Engineer: The target is a plasmid maintenance system killer protein from an unclassified Candidatus Hydrogenedentes bacterium, or possibly one domain of it.

Its sequence is: MHVEFANKTLREFYEDWKKVRRKWGNVVARKYVERINIIKSVRDFEELQLLPGLGVHKLIGDRKGSWAMKLTGQHRLIFSIQQEQFEIVLVEEVSKHYDG

The starting minibinder, of 82 residues, is: MTAVAAAPGLTRSERRLERRLDRSLRRAVERDAERAGLSLKNMAITASAWAWDDEEPRLSRRQRRVLDGFLTRFIEQVIAEQ

In silico complex, binder last:
């Protein structure tokens, strides 16, 4: 699928390994880049939802219309699906998830 | 692509692990980057993310440090070779 970023900082974190590593540490940085590469590799959103281990789910409440997938136990990738001529993933945020 | 230089202070078994990871990851990057439509850098980061599950139970603090240190050096070396 085609991927866009909500802001230039999120795009720079995908493109510049040293910046993303400094921002989120090595583990989250590797997962951020890897998850975006997975999104780019699938044909459509249905295929993405079928991949095991990503925990793709729809958000409710304040983030209605957005989706999340797991980066680590503590971090999630927040994104939305835009449907122009084809499906576009808009990367919106990396959020910290607390299980408590 | 050139093998990653060994980190100082590793045990013999840790050095052996790093060499196995280096060969495995380089083979995966070389085999899969073009097919995936990814740069060597992006494929190296992706393969490195698959090589270690940060939720792996029972890894010691040292084991995590050795693996994470190696993966960081691997990625940075692939970037430097571009």
């Amino acid at each position: 699928m085609h991927v866009e970023f909500a802001n230039k900082t999120l795009r720079e974190f995908y493109e510049d390994w040293k910046k993303v590593r400094r921002k989120w540490g090595n583990v989250v940085a590797r997962k951020y880049v890897e998850r975006i590469n997975i999104i780019k590799s699938v044909r459509d959103f249905e295929e993405l939802q079928l991949l095991p281990g990503l925990g793709v789910h729809k958000l409710i409440g304040d983030r209605k219309g957005s989706w999340a997938m797991k980066l680590t136990g503590q971090h999630r990738l927040i994104f939305s699906i835009q449907q122009e001529q084809f499906e576009i993933v808009l990367v919106e945020e990396v959020s910290k998830h607390y299980d408590g | 692509m050139t093998a990653v230089a060994a980190a100082p202070g590793l045990t013999r078994s840790e050095r052996r692990l790093e060499r196995r990871l280096d060969r495995s990851l380089r083979r995966a990057v070389e085999r899969d980057a073009e097919r995936a439509g990814l740069s060597l850098k992006n494929m190296a980061i992706t393969a490195s993310a698959w090589a270690w599950d940060d939720e792996e139970p029972r890894l010691s603090r040292r084991q995590r440090r050795v693996l994470d240190g190696f993966l960081t050096r691997f990625i940075e070396q692939v970037i430097a070779e571009q």

Where is the site?

Analyst: On a helical surface of the target, where Y14, W17, V27 and V33 lie among polar and charged residues such as R21, N26, R30, E34 and N37. All structures and binding outcomes here are computed predictions rather than measured results.

Engineer: Each step mutates the parent sequence, the best binder so far. The first makes I45→R and W52→Y in helix 2. I45 rests against the target's W17, R30 and V33, and W52 against its V27. What happens?

Analyst: The modelled interaction gets much weaker, with no reliable pose. Arginine may be a poor fit for a partly nonpolar site beside the target's positive R30, but either mutation could be responsible.

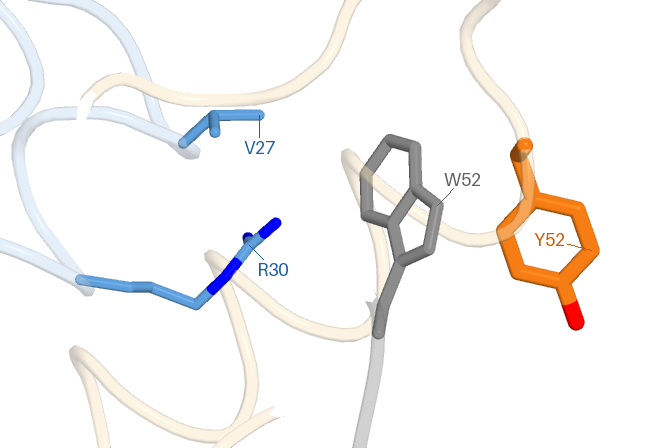
W52→Y overlaid on the parent's pose near target V27 and R30, with the old side chain gray, the new orange and target residues blue. Only one of the repeated predictions is pictured each time, with dashes for its possible hydrogen bonds; the text follows the consensus of the predictions, so the two can differ.

Engineer: What about I45→M with E55→D? E55, also in helix 2, forms a salt bridge with target K70 and a hydrogen bond to the backbone of target G73.

Analyst: They are predicted to be very damaging, and the binder's placement becomes uncertain. Methionine's flexibility or aspartate's shorter reach could contribute.

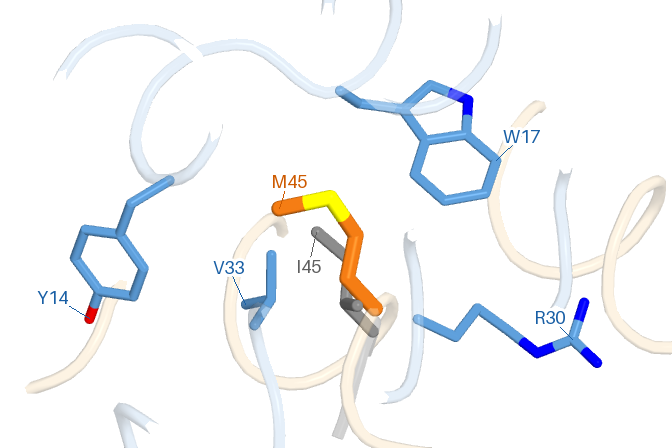
I45→M beside target Y14, W17, R30 and V33.

Engineer: And S48→I in helix 2 with L71→F in helix 3? S48 grazes target R30, while L71 lies against it.

Analyst: The calculation strongly disfavors them. I48 now presses on R30 and F71 only brushes it. Contacts appear elsewhere, but the binder's A49 loses R30 and its W50 loses target E34, suggesting that the added bulk shifts helix 2.

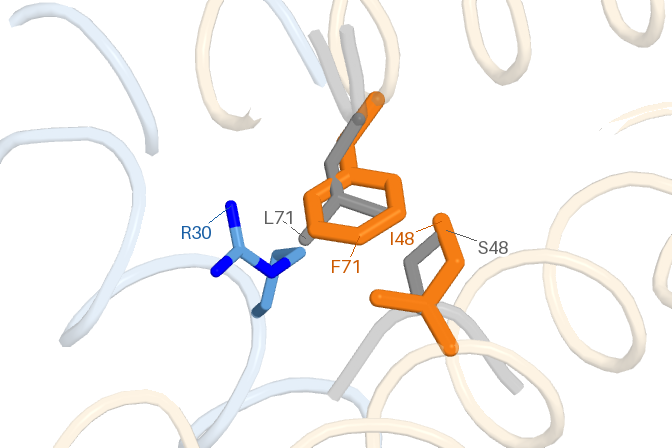
L71→F and S48→I around target R30.

Engineer: How do N42→V and D68→E fare? N42, in helix 2, hydrogen-bonds to target Y14. D68, in helix 3, hydrogen-bonds to target N26 and pairs with target R30's charge.

Analyst: They are predicted to weaken binding greatly, leaving no dependable pose. Valine's side chain cannot hydrogen-bond, and glutamate may be too long despite keeping the charge.

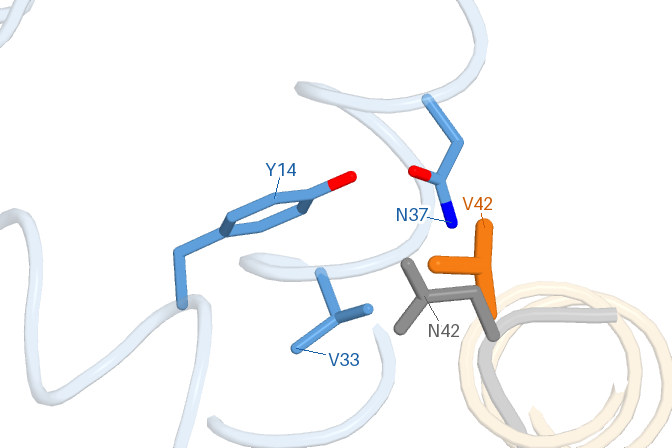
N42→V overlaid on the parent's pose near target Y14, V33 and N37.

Engineer: What of K41→H and T72→W? K41, in helix 2, hydrogen-bonds to target E15's backbone. T72, in helix 3, touches the target's R21 and hydrogen-bonds to its N26.

Analyst: The pair is predicted to be highly deleterious, and the pose is unresolved. Histidine may fall short, or tryptophan may crowd a polar spot.

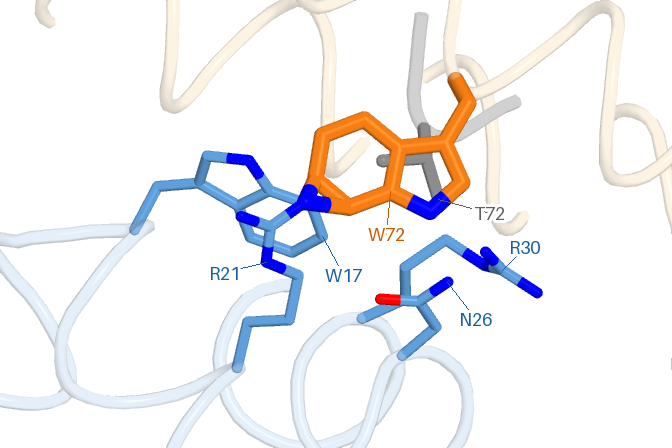
T72→W among target W17, R21, N26 and R30.

Engineer: And L38→F with I79→T? L38, in a loop, contacts target N37, and I79, in helix 3, contacts target W17.

Analyst: Predicted binding weakens sharply, without a clear pose. Threonine offers W17 less nonpolar surface, though phenylalanine's bulk could also matter.

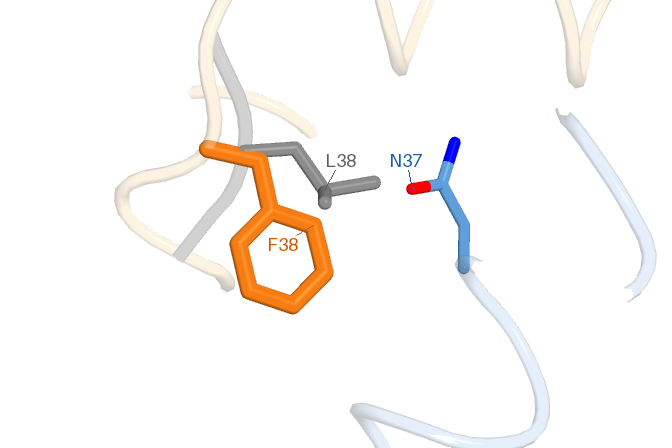
L38→F overlaid on the parent's pose beside target N37.

Engineer: What about V66→L, at a helix 3 position with no steady target contact, together with T72→N?

Analyst: The modelled interaction gets stronger, and this becomes the parent sequence. N72 hydrogen-bonds to the target's W17 and R21 and rests against its N26, while L66 makes no lasting contact. An amide, both donor and acceptor, plausibly suits this spot, but its effect is not isolated.

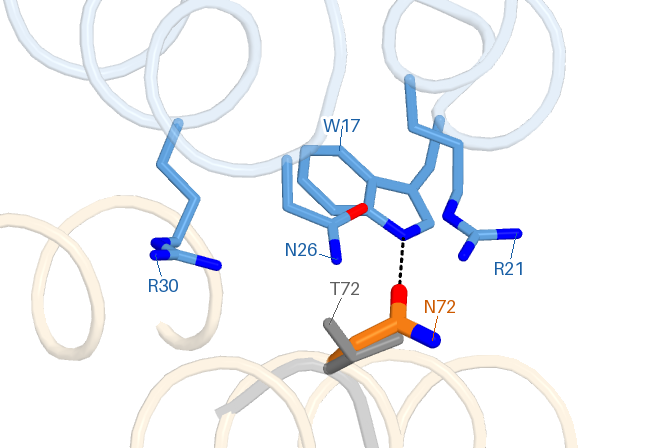
T72→N among target W17, R21, N26 and R30.

Engineer: Suppose N72→Q lengthens that amide, while D68→L replaces the partner of target N26 and R30?

Analyst: That is predicted to be very damaging, with no trustworthy pose. Leucine cannot form the salt bridge, and glutamine may overshoot its partners.

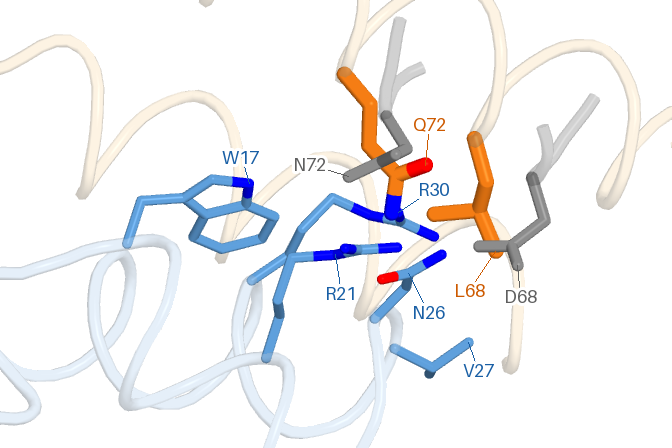
N72→Q and D68→L overlaid on the parent's pose near target W17, R21, N26 and R30.

Engineer: How about I45→Q and I75→Y? Both isoleucines contact target W17 and R30, with I75 reaching from helix 3.

Analyst: They are heavily disfavored by the calculation, which finds no firm placement. A polar amide and a larger ring may disrupt close nonpolar packing.

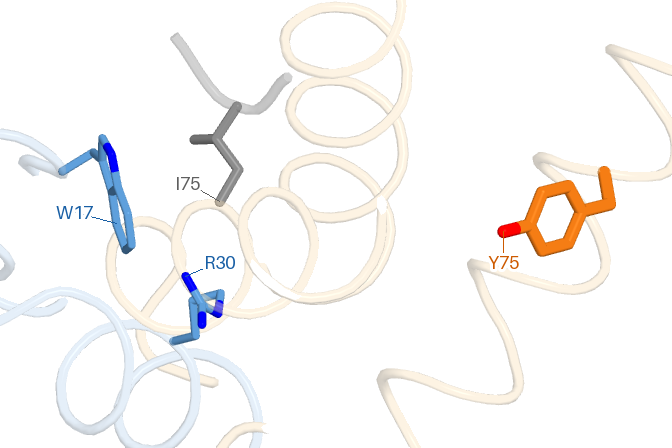
I75→Y overlaid on the parent's pose beside target W17 and R30.

Engineer: And S48→W with W52→E, where serine skims target R30 and tryptophan covers target V27?

Analyst: Binding is predicted to weaken greatly, and the pose is uncertain. Glutamate is a poor partner for valine, and position 48 may lack room for tryptophan.

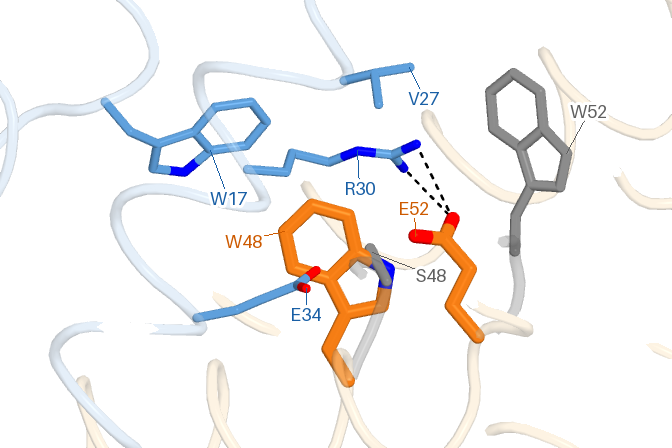
W52→E and S48→W near target W17, V27, R30 and E34.

Engineer: What if S48→K, beside target R30, accompanies I79→Y, against target W17?

Analyst: The modelled interaction gets far weaker, with no settled pose. Lysine might repel R30, or tyrosine might fit poorly against W17.

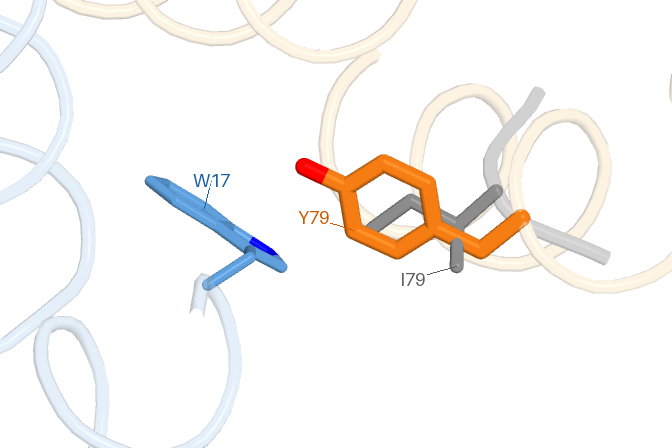
I79→Y overlaid on the parent's pose beside target W17.

Engineer: What about N42→I and N72→L? In this parent sequence, N42 only brushes target Y14, V33 and N37, while N72 bonds to target W17 and R21.

Analyst: They are predicted to be severely deleterious, leaving the placement unclear. Both side chains lose their ability to hydrogen-bond, which may explain it.

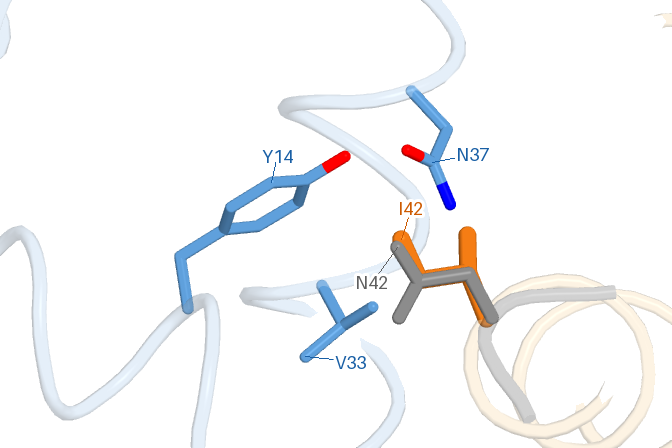
N42→I overlaid on the parent's pose near target Y14, V33 and N37.

Engineer: And I45→V with S48→P, both facing target R30?

Analyst: The calculation strongly disfavors them and gives no reliable pose. Proline probably disturbs helix 2, and valine may underfill isoleucine's space.

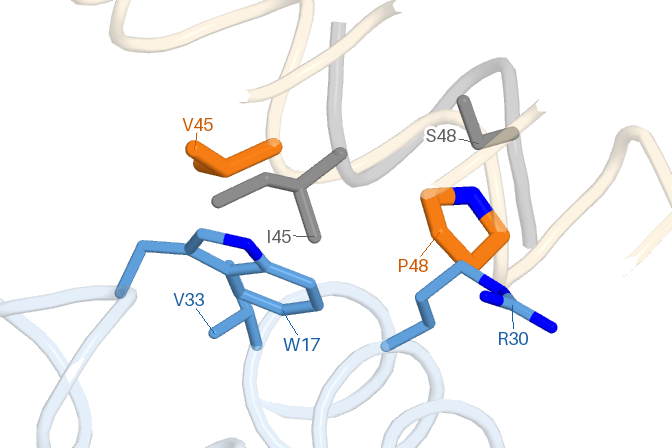
I45→V and S48→P overlaid on the parent's pose near target W17, R30 and V33.

Engineer: How do N42→T and I45→S fare, both near target V33?

Analyst: Predicted binding is much weaker, and no convincing pose emerges. Smaller polar side chains may leave the nonpolar patch uncovered.

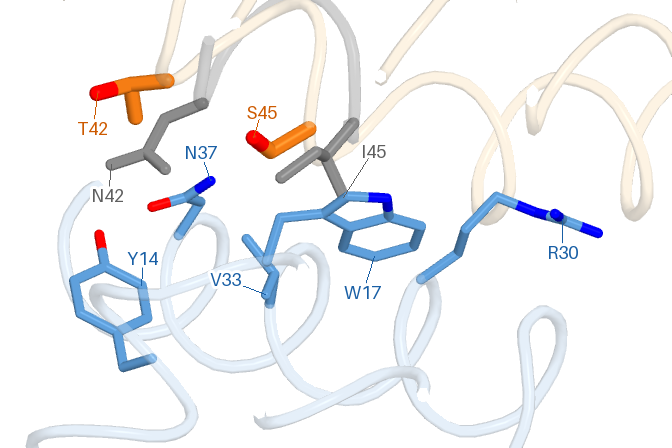
I45→S and N42→T overlaid on the parent's pose near target Y14, W17, R30, V33 and N37.

Engineer: What of S13→A and A36→F, in helix 1, where neither steadily touches the target?

Analyst: They are predicted to be beneficial, and both carry forward. Neither gains a contact, and binder E55 loses its salt bridge to target K70, so contacts do not explain the gain. Alanine might stabilize the helix.

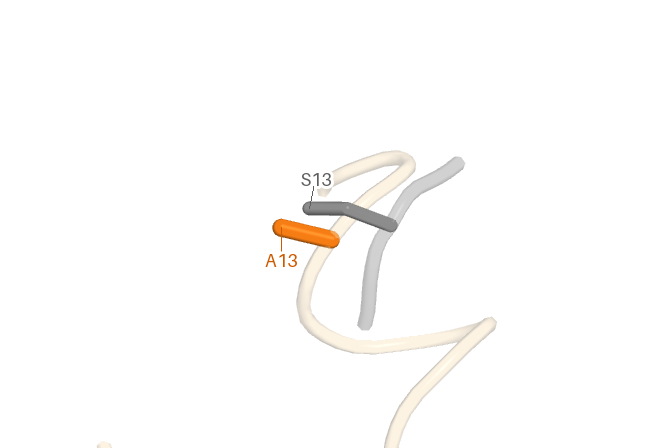
S13→A, with no target residue close enough to draw.

Engineer: And the reversions L66→V and N72→T? L66 has no steady partner, while N72 contacts target W17, R21 and N26.

Analyst: The modelled interaction gets weaker. T72 hydrogen-bonds to N26 instead of W17 and R21, while the binder's D54 and E55 regain target contacts. That suggests asparagine's bonds matter, though positions 66 and 72 again change together.

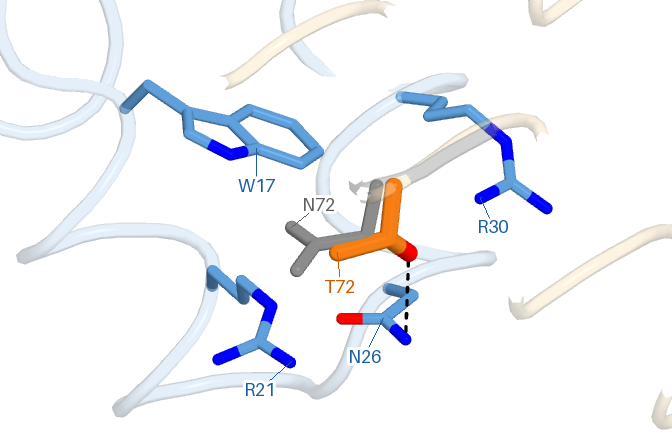
N72→T among target W17, R21, N26 and R30.

Engineer: What about the binder's L17→R in helix 1 and D54→R in helix 2? Neither currently holds a target contact.

Analyst: They are predicted to be advantageous and join the parent sequence. Neither arginine engages the target steadily. Binder N42 gains a backbone hydrogen bond to target N37, and binder N72 stops resting against target N26, but the cause of the improvement is unclear.

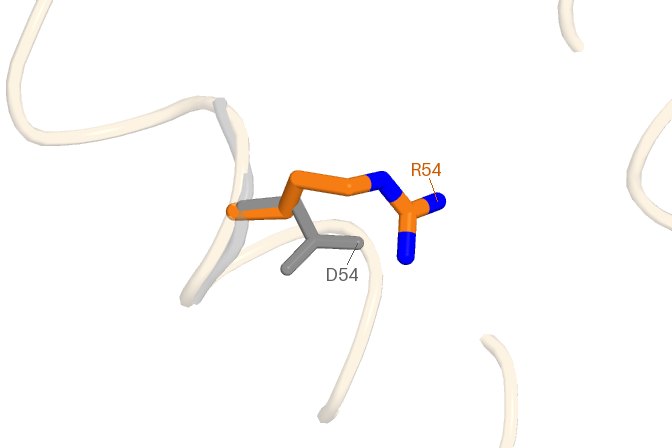
D54→R, with no target residue close enough to draw.

Engineer: And N42→D with Q77→E? N42 now bonds to target Y14 and N37, while Q77, in helix 3, has no regular partner.

Analyst: They are predicted to weaken binding greatly, and the pose becomes unreliable. A charge at 42 may be costly to bury, although Q77→E could contribute.

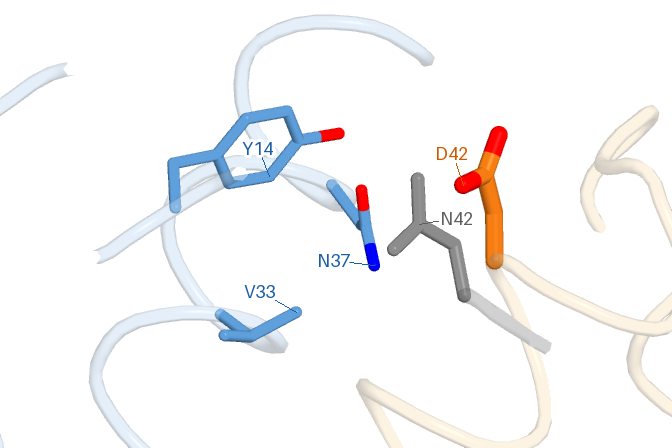
N42→D overlaid on the parent's pose near target Y14, V33 and N37.

Engineer: How about I45→M with D53→E? I45 still contacts target W17, R30 and V33, and D53, in helix 2, forms a salt bridge with target K31.

Analyst: The calculation disfavors them. E53 keeps the bridge, and M45 keeps W17 and V33 but loses R30, so isoleucine's shape may fit better.

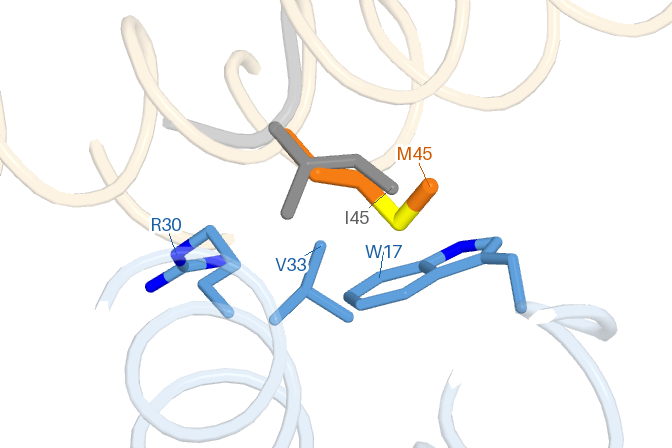
I45→M beside target W17, R30 and V33.

Engineer: Which design is best overall?

Analyst: The one carrying S13→A, L17→R, A36→F, D54→R, V66→L and T72→N. The calculation favors it far above the start and models its interface confidently.

Its sequence is: MTAVAAAPGLTRAERRRERRLDRSLRRAVERDAERFGLSLKNMAITASAWAWDREEPRLSRRQRRLLDGFLNRFIEQVIAEQ

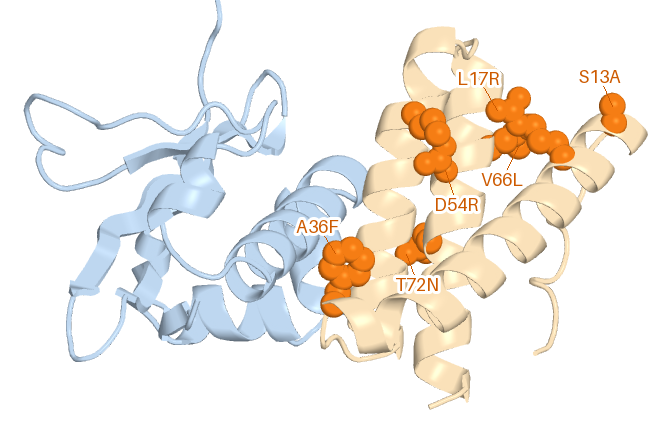
The final complex, with the target pale blue, the binder pale orange and side chains that differ from the start as orange spheres.

Engineer: What does this target want from a binder?

Analyst: The predictions favor nonpolar packing from helices 2 and 3. The binder's I45, I75 and I79 cover target W17, its A49 and L71 lie against target R30, and its W52 meets target V27.

Around that core they favor matched polar groups: neutral amides at binder positions 42 and 72, and hydrogen bonds from its K41, T46 and W50 to the target's E15 backbone, N37 and E34. The binder's acidic D53, D68 and E76 pair with target K31, R30 and R21, respectively.

They disfavor variants that replace the core isoleucines or those amides, put bulk or proline at 48, or alter W52 or D68. Because every mutation comes with a partner, each single-position preference remains an inference.